A binder for this site on a DUF3305 domain-containing protein from unclassified Hyphomicrobiales faces a mixed chemical problem. One part offers a tryptophan and neighbouring alanines, largely nonpolar surfaces. Beside it, strands and loops present charged side chains and backbone groups, which need polar partners if they are to give up their water. A helical minibinder of 68 residues has to accommodate both.

Every structure here is computed, and every effect on binding is a prediction rather than a measurement.

Target sequence: MIEMEMTLGLVVERRRSSHPWSVAAGQEFSWLPVQVLGEPPATASWTALDGNDELMRFYAGQVMLSVYSTDTANYRDNLASGLPKLWVAMLRSDGDPALDIVAISADPAEGEAWTEAGRYLVETLDMSDEIAAELARFIADHHVERPIIKRKRDRAPPDVRWRAEPTVAERAAVDDPGAGGS

Starting binder: SMKEKIEAIAKVLKKDSQARQFMSAIRRKLESGMSEEEIREILEEMLEDKKAEFDTEDIREAFRILNQ

Predicted complex (target, then binder):
Amino acid sequence: MIEMEMTLGLVVERRRSSHPWSVAAGQEFSWLPVQVLGEPPATASWTALDGNDELMRFYAGQVMLSVYSTDTANYRDNLASGLPKLWVAMLRSDGDPALDIVAISADPAEGEAWTEAGRYLVETLDMSDEIAAELARFIADHHVERPIIKRKRDRAPPDVRWRAEPTVAERAAVDDPGAGGS
Amino acid sequence: SMKEKIEAIAKVLKKDSQARQFMSAIRRKLESGMSEEEIREILEEMLEDKKAEFDTEDIREAFRILNQ
Repeated sequence: MIEMEMTLGLVVERRRSSHPWSVAAGQEFSWLPVQVLGEPPATASWTALDGNDELMRFYAGQVMLSVYSTDTANYRDNLASGLPKLWVAMLRSDGDPALDIVAISADPAEGEAWTEAGRYLVETLDMSDEIAAELARFIADHHVERPIIKRKRDRAPPDVRWRAEPTVAERAAVDDPGAGGS
Repeated sequence: SMKEKIEAIAKVLKKDSQARQFMSAIRRKLESGMSEEEIREILEEMLEDKKAEFDTEDIREAFRILNQ
């Protein structure tokens, strides 16, 4: 398996909402990744860039985009979609800012898996032409078309989706055996 | 169930980032024990307030799901 890594800068937008339904849901702020920078600036993570209390852009810090030769069919599908995307996985936190950037991906299947895992806030942003060109070069260099025949021999598919760490739900399930009680 | 309704509405509104984030927050409020009546009221208020920003069919579908 061959891997390419791109270290990128991420800009996020924080929008305040004063609607009563936002406040009732605990959502006074919403967050949107809005830009990826090909060369991360030297500035500190979470530096305010511009705006005001209602709409502020922040440099959220560096993110690493990892691209794997085993997933080139997925990247190709993304590029062919007419509007290529990046998926950003985030977690709300109690800090200031109340957001942690966990990961970024060009693989729509990974973005879907993060969304289905339920522990991340997952948002998309448009892939820049520069990143799309790098991804296209990687695909051209490393993609191997596999015969459809593999679907006729459904092996016990090892689920090696990633597993970087247990979710909060998985930890709670470990702590909830009836054996310990009180 | 309200959980199924929240999931279905989130899919209907998935094109709007603020709606996605709001639906995620509502899911968490349900999981933390907020009553279904309160959740319904908050959802209705959000849908009413944002209806001019969404496709008319999407808003109608979201209200239909909520009122099942």

Each variant is built on the best design so far, called the reference, and compared with it.

## Variant 1: position 22

The edit puts tyrosine in place of Phe22, which lies in the binder's second helix against the target's Trp21 and Ala25. The modelled interface deteriorates, and the edit is dropped. The variant has no reliably predicted pose, so its contacts are unknown. Tyrosine adds only a hydroxyl, which may lack room or a polar partner on this nonpolar patch.

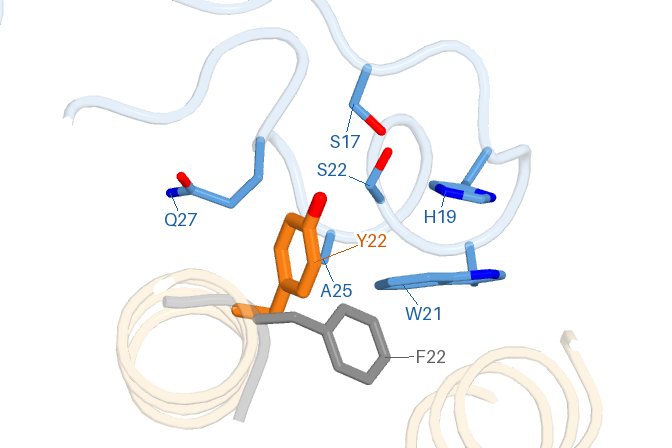
Tyrosine in place of Phe22 near the target's Trp21 and Ala25, with the old side chain gray, the new one orange and target residues blue. The close-ups each come from a single predicted structure, whose polar contacts are dashed; some don't hold up in repeat predictions, and the text doesn't count them.

## Variant 2: position 49

The binder's loop residue Asp49 hydrogen bonds to the target's His19 and Trp21 and also rests against the tryptophan. With phenylalanine in its place, computed binding is about level, so the reference stands. The ring lies against both target residues but cannot keep the hydrogen bonds. Elsewhere, the binder's Phe22 backbone gains a bond to the target's Gln27, and binder Lys50 leaves Trp21. Added packing probably just offsets the losses.

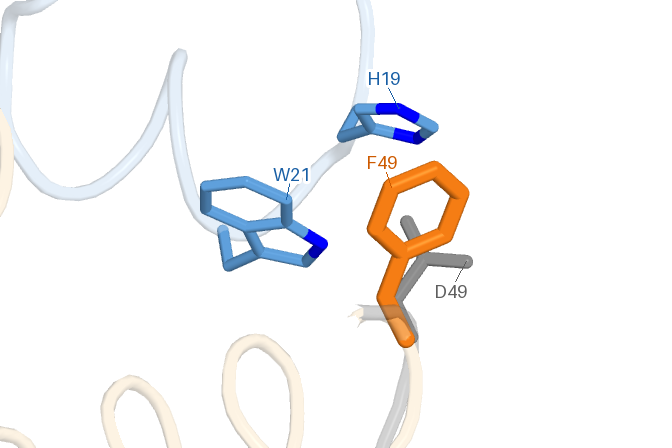
Phenylalanine in place of Asp49 beside the target's His19 and Trp21, with the old binder laid onto the new pose.

## Variant 3: position 49 again

Next comes glutamate in place of the same Asp49, partner of the target's His19 and Trp21. Computed binding goes down, and aspartate stays. No dependable pose emerges. Glutamate's extra carbon may carry the charge past its partners without offering the compensating surface of an aromatic ring.

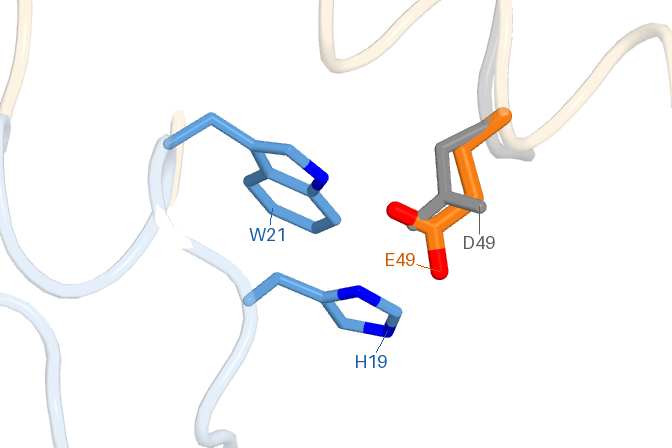
Glutamate in place of Asp49 near the target's His19 and Trp21, overlaid on the reference's pose.

## Variant 4: positions 29, 42 and 50

This variant has arginine in place of Lys29, tyrosine in place of Ile42 and leucine in place of Lys50. In the reference, Lys29 touches the target's Ala25, Ile42 in the third helix touches its Trp21 and Ala24, and Lys50 touches Trp21. The modelled interface deteriorates, and all three edits are discarded. The pose is too uncertain to read. Tyrosine could crowd the space near the tryptophan, but no edit can be blamed individually.

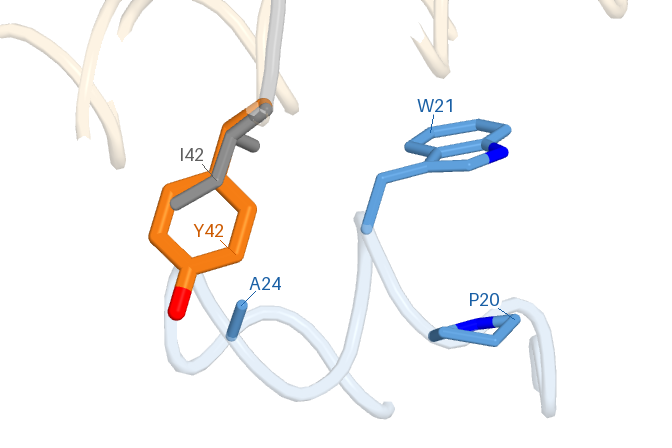
Tyrosine in place of Ile42 near the target's Pro20, Trp21 and Ala24, overlaid on the reference's pose.

## Variant 5: position 20

In the binder's second helix, lysine goes in place of Arg20, which forms a salt bridge with Glu123 on a target strand. There is no clear change in computed binding, and arginine is retained. Lysine preserves the bridge and hydrogen bonds to the target's Val122 backbone, suggesting that either long, positive side chain serves here.

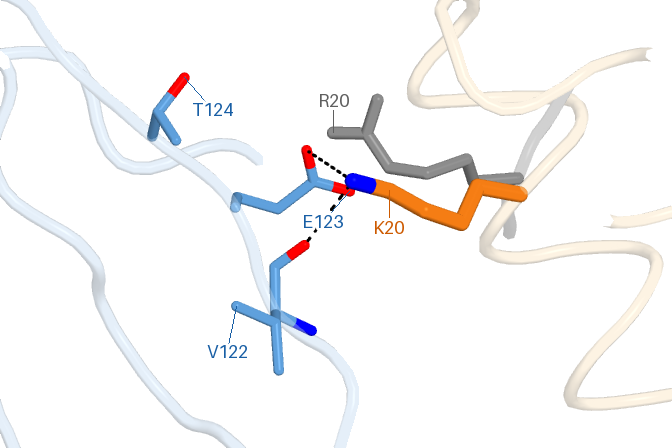
Lysine in place of Arg20 beside the target's Val122 and Glu123.

## Variant 6: position 24

Ser24, also in the binder's second helix, has no lasting contact with the target. With asparagine in its place, the modelled interface improves, and this variant becomes the reference. Asn24 reaches the target's Leu121, while the binder's Gln18 and Arg27 come to rest on the target's Trp21 and Gly118, respectively. The larger side chain probably fills a gap and helps the helix settle.

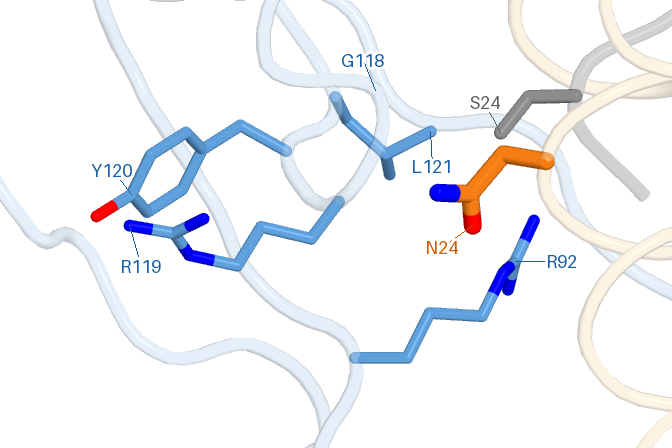
Asparagine in place of Ser24 among the target's Arg92, Arg119, Tyr120 and Leu121.

## Variant 7: position 28

One helical turn along, tyrosine goes in place of the binder's Arg28, which lies against the target's Arg92. Computed binding goes up, and the edit is carried forward. Tyr28 spreads across the target's Arg92, Ser93 and Asp94 and hydrogen bonds to the aspartate. The binder's Asn24 and Gln21 backbone gain bonds to Arg92, and its Phe22 backbone to the target's Gln27, although binder Lys50 loses Trp21. The likely benefit is that a broad, neutral ring with a polar tip replaces one of two adjacent positive charges.

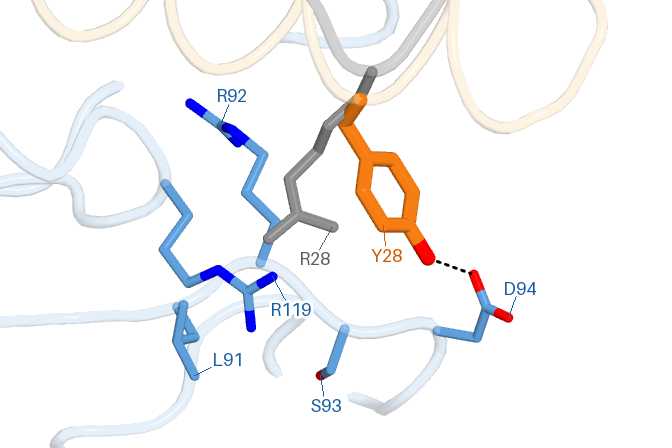
Tyrosine in place of Arg28 beside the target's Arg92, Ser93 and Asp94.

## Variant 8: position 17

Early in the binder's second helix, Ser17 hydrogen bonds to the target's Glu123. Arginine in its place leaves computed binding much as it was and is not adopted. Arg17 makes a salt bridge with Glu123 and touches the target's Leu32. However, binder Gln21 loses its packing on the target's Ser30 and Trp31, and binder Asp49 its bond to His19. These losses plausibly cancel the gain.

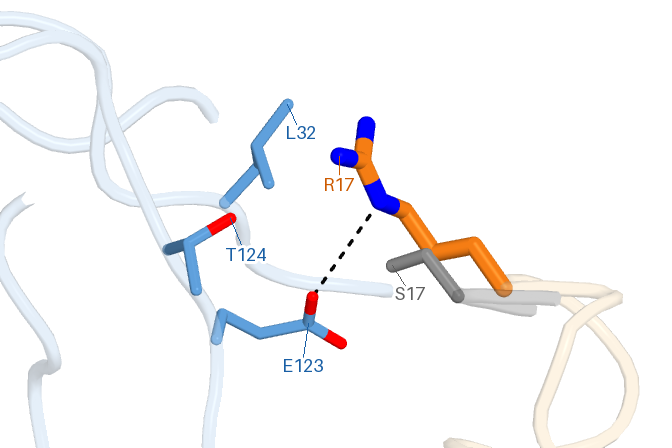
Arginine in place of Ser17 near the target's Leu32 and Glu123.

## Variant 9: position 46

Here tyrosine goes in place of Met46, which presses on the target's Trp21 from the binder's third helix. The modelled interface deteriorates sharply, so methionine stays. Tyr46 still touches Trp21, and binder Lys50 returns to it, but binder Phe54 loses contact. A rigid ring may disrupt a cluster that flexible methionine fits, although these small contact changes hardly explain so large a drop.

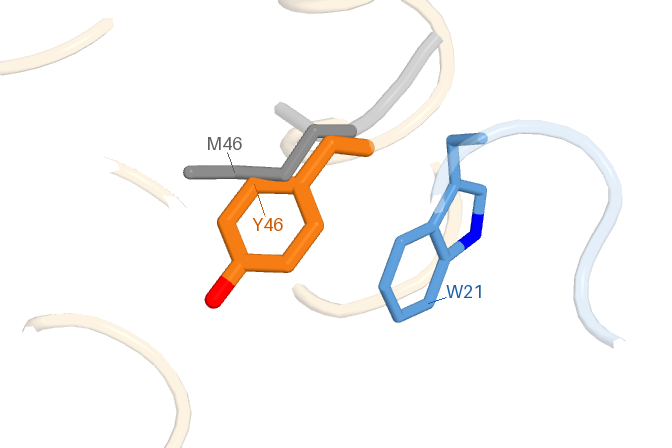
Tyrosine in place of Met46 against the target's Trp21.

## Variant 10: position 20 again

The edit is histidine in place of the binder's Arg20, the salt bridge partner of the target's Glu123. Down goes computed binding, and the reference is unchanged. His20 touches the target's Leu121 and bonds to its Val122 backbone, but the bridge disappears. So do the hydrogen bonds from binder Ser17 to Glu123 and from binder Asn24 to the target's Arg119 backbone. Histidine is shorter and mostly uncharged, so it probably lacks what arginine and lysine share.

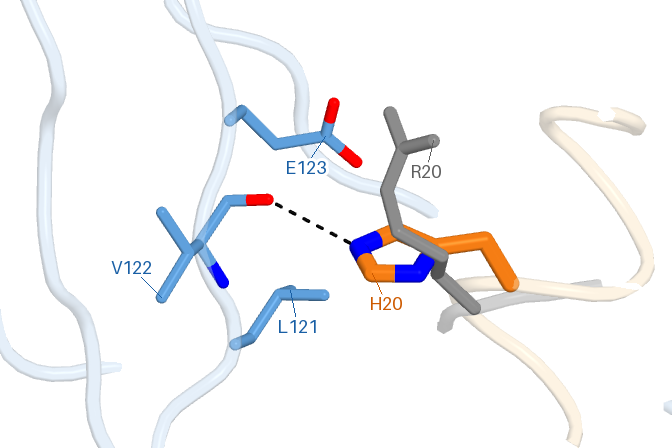
Histidine in place of Arg20 beside the target's Leu121, Val122 and Glu123.

## Variant 11: position 26

Leucine goes in place of Ile26, a residue of the binder's second helix that sits against the target's Ala25. The modelled interface improves, giving a new reference. Leu26 only grazes that alanine, so direct contacts do not explain the gain. Leucine generally suits helices better than isoleucine, and it may also fit the binder's interior better.

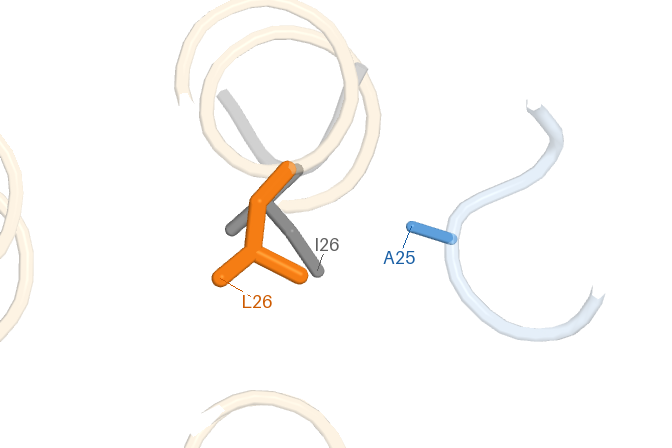
Leucine in place of Ile26 near the target's Ala25.

## Variant 12: positions 25, 45 and 54

The binder receives glutamate in place of Ala25, aspartate in place of Glu45 and methionine in place of Phe54. Its Ala25 nestles against the target's Gln27 and Arg92, while Glu45 brushes the target's Trp21 and the loop residue Phe54 rests on it. Computed binding goes down steeply, and the set is rejected.

Glu25 forms a salt bridge with Arg92, but the binder's Gln21 and Phe22 lose hydrogen bonds to Gln27, and the Gln21 backbone loses Arg92. Asp45 still brushes Trp21, whereas Met54 has no stable target contact. Crowding at position 25 and the missing ring at 54 are both plausible causes, which this variant cannot separate.

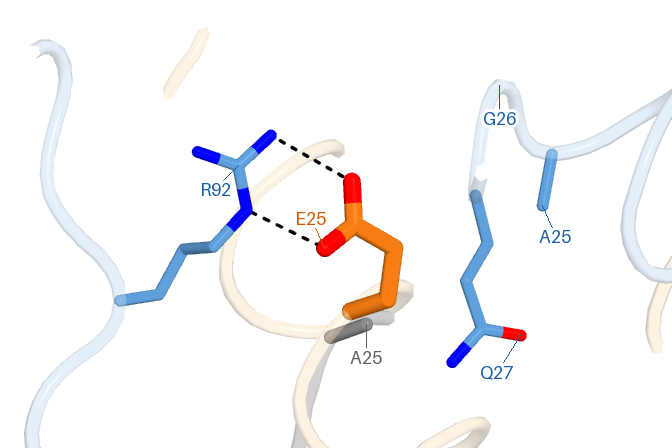
Glutamate in place of the binder's Ala25 beside the target's Gln27 and Arg92.

## Variant 13: position 26 again

The binder's Leu26 makes only glancing contact with the target's Ala25. With tyrosine in its place, the modelled interface deteriorates greatly, and leucine is kept. No trustworthy pose is found. A position that accommodates isoleucine and leucine may simply be too tight for a large ring with a polar tip.

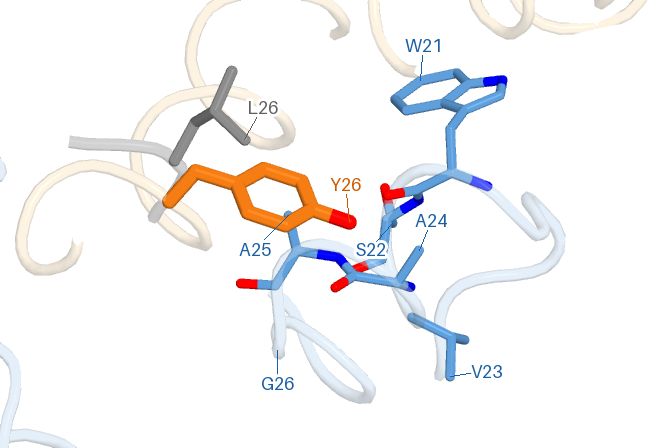
Tyrosine in place of Leu26 near the target's Trp21 and Ala25, overlaid on the reference's pose.

## Variant 14: positions 14, 45 and 58

The edits are arginine in place of Lys14 in a binder loop, aspartate in place of Glu45 in the third helix, and alanine in place of Asp58 in the fourth. Of the old residues, only Glu45 meets the target, lightly touching Trp21. Computed binding goes up, and all three edits join the reference. Their contacts are essentially unchanged and offer no explanation; an effect on the binder's own fold or charge is possible. Since Asp45 is tolerated here, it is a less likely culprit in variant 12.

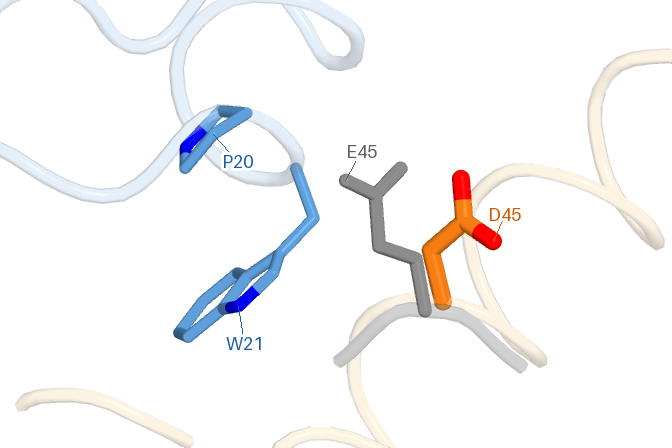
Aspartate in place of Glu45 near the target's Pro20 and Trp21.

## Variant 15: positions 29, 32 and 38

This variant has glutamine in place of Lys29 and lysine in place of Ser32 in the second helix, plus arginine in place of Glu38 in the third. Lys29 leans on the target's Ala25, while the other two have no persistent target contact. The modelled interface improves, and the edits are kept.

Gln29 stays against that alanine and hydrogen bonds to its backbone, Lys32 forms a salt bridge with the target's Asp94, and Arg38 skims its Ala24. Binder Ile42 also gains contact with the target's Ala25. The new polar pairings probably extend the interface, though no edit can take the credit alone.

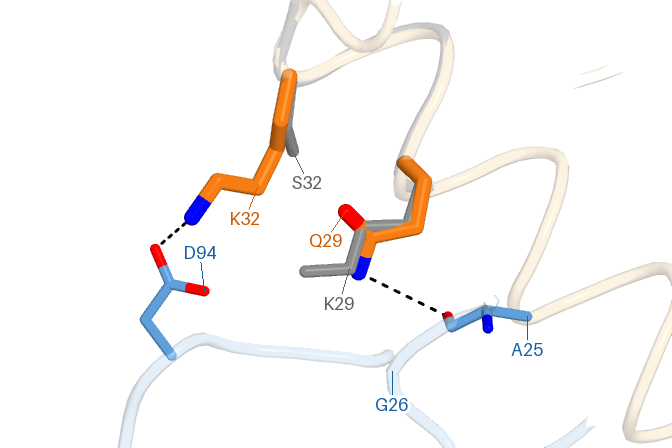
Glutamine in place of Lys29 and lysine in place of Ser32, with the target's Ala25, Gly26 and Asp94.

## The resulting design

Variant 15 is the best overall, with a confidently modelled interface and computed binding far above that of the start. It carries Arg14, Asn24, Leu26, Tyr28, Gln29, Lys32, Arg38, Asp45 and Ala58.

Final binder: SMKEKIEAIAKVLRKDSQARQFMNALRYQLEKGMSEERIREILEDMLEDKKAEFDTEAIREAFRILNQ

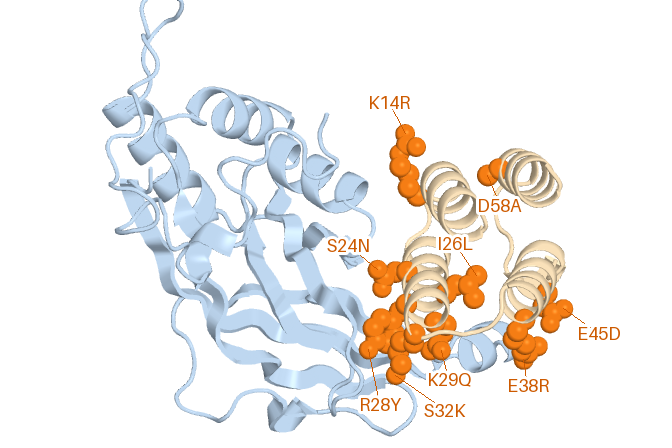
The whole final complex, with the target pale blue, the binder pale orange and side chains that differ from the start as orange spheres.

## What this target wants

The predictions favor a close, largely nonpolar fit around the target's Trp21, Ala24 and Ala25, supplied by the binder's Phe22, Ile42, Met46 and Phe54. Leucine is preferred nearby at binder position 26, and either aspartate or phenylalanine serves at 49.

On the polar side, they favor a long positive residue at binder position 20, facing the target's Glu123, and asparagine at 24 and tyrosine at 28 around its Arg92. Binder Gln21, never edited, ties the target's Gln27, Trp31, Arg92 and Glu123 together. Glutamine at 29 and lysine at 32 appear useful, though supported only within a group of edits.

The predictions disfavor tyrosine at binder positions 22, 26 and 46, glutamate at 49 and histidine at 20. More tentatively, they favor keeping position 25 small and 54 aromatic. A new salt bridge is no guarantee of better computed binding when neighbouring contacts are lost along the way.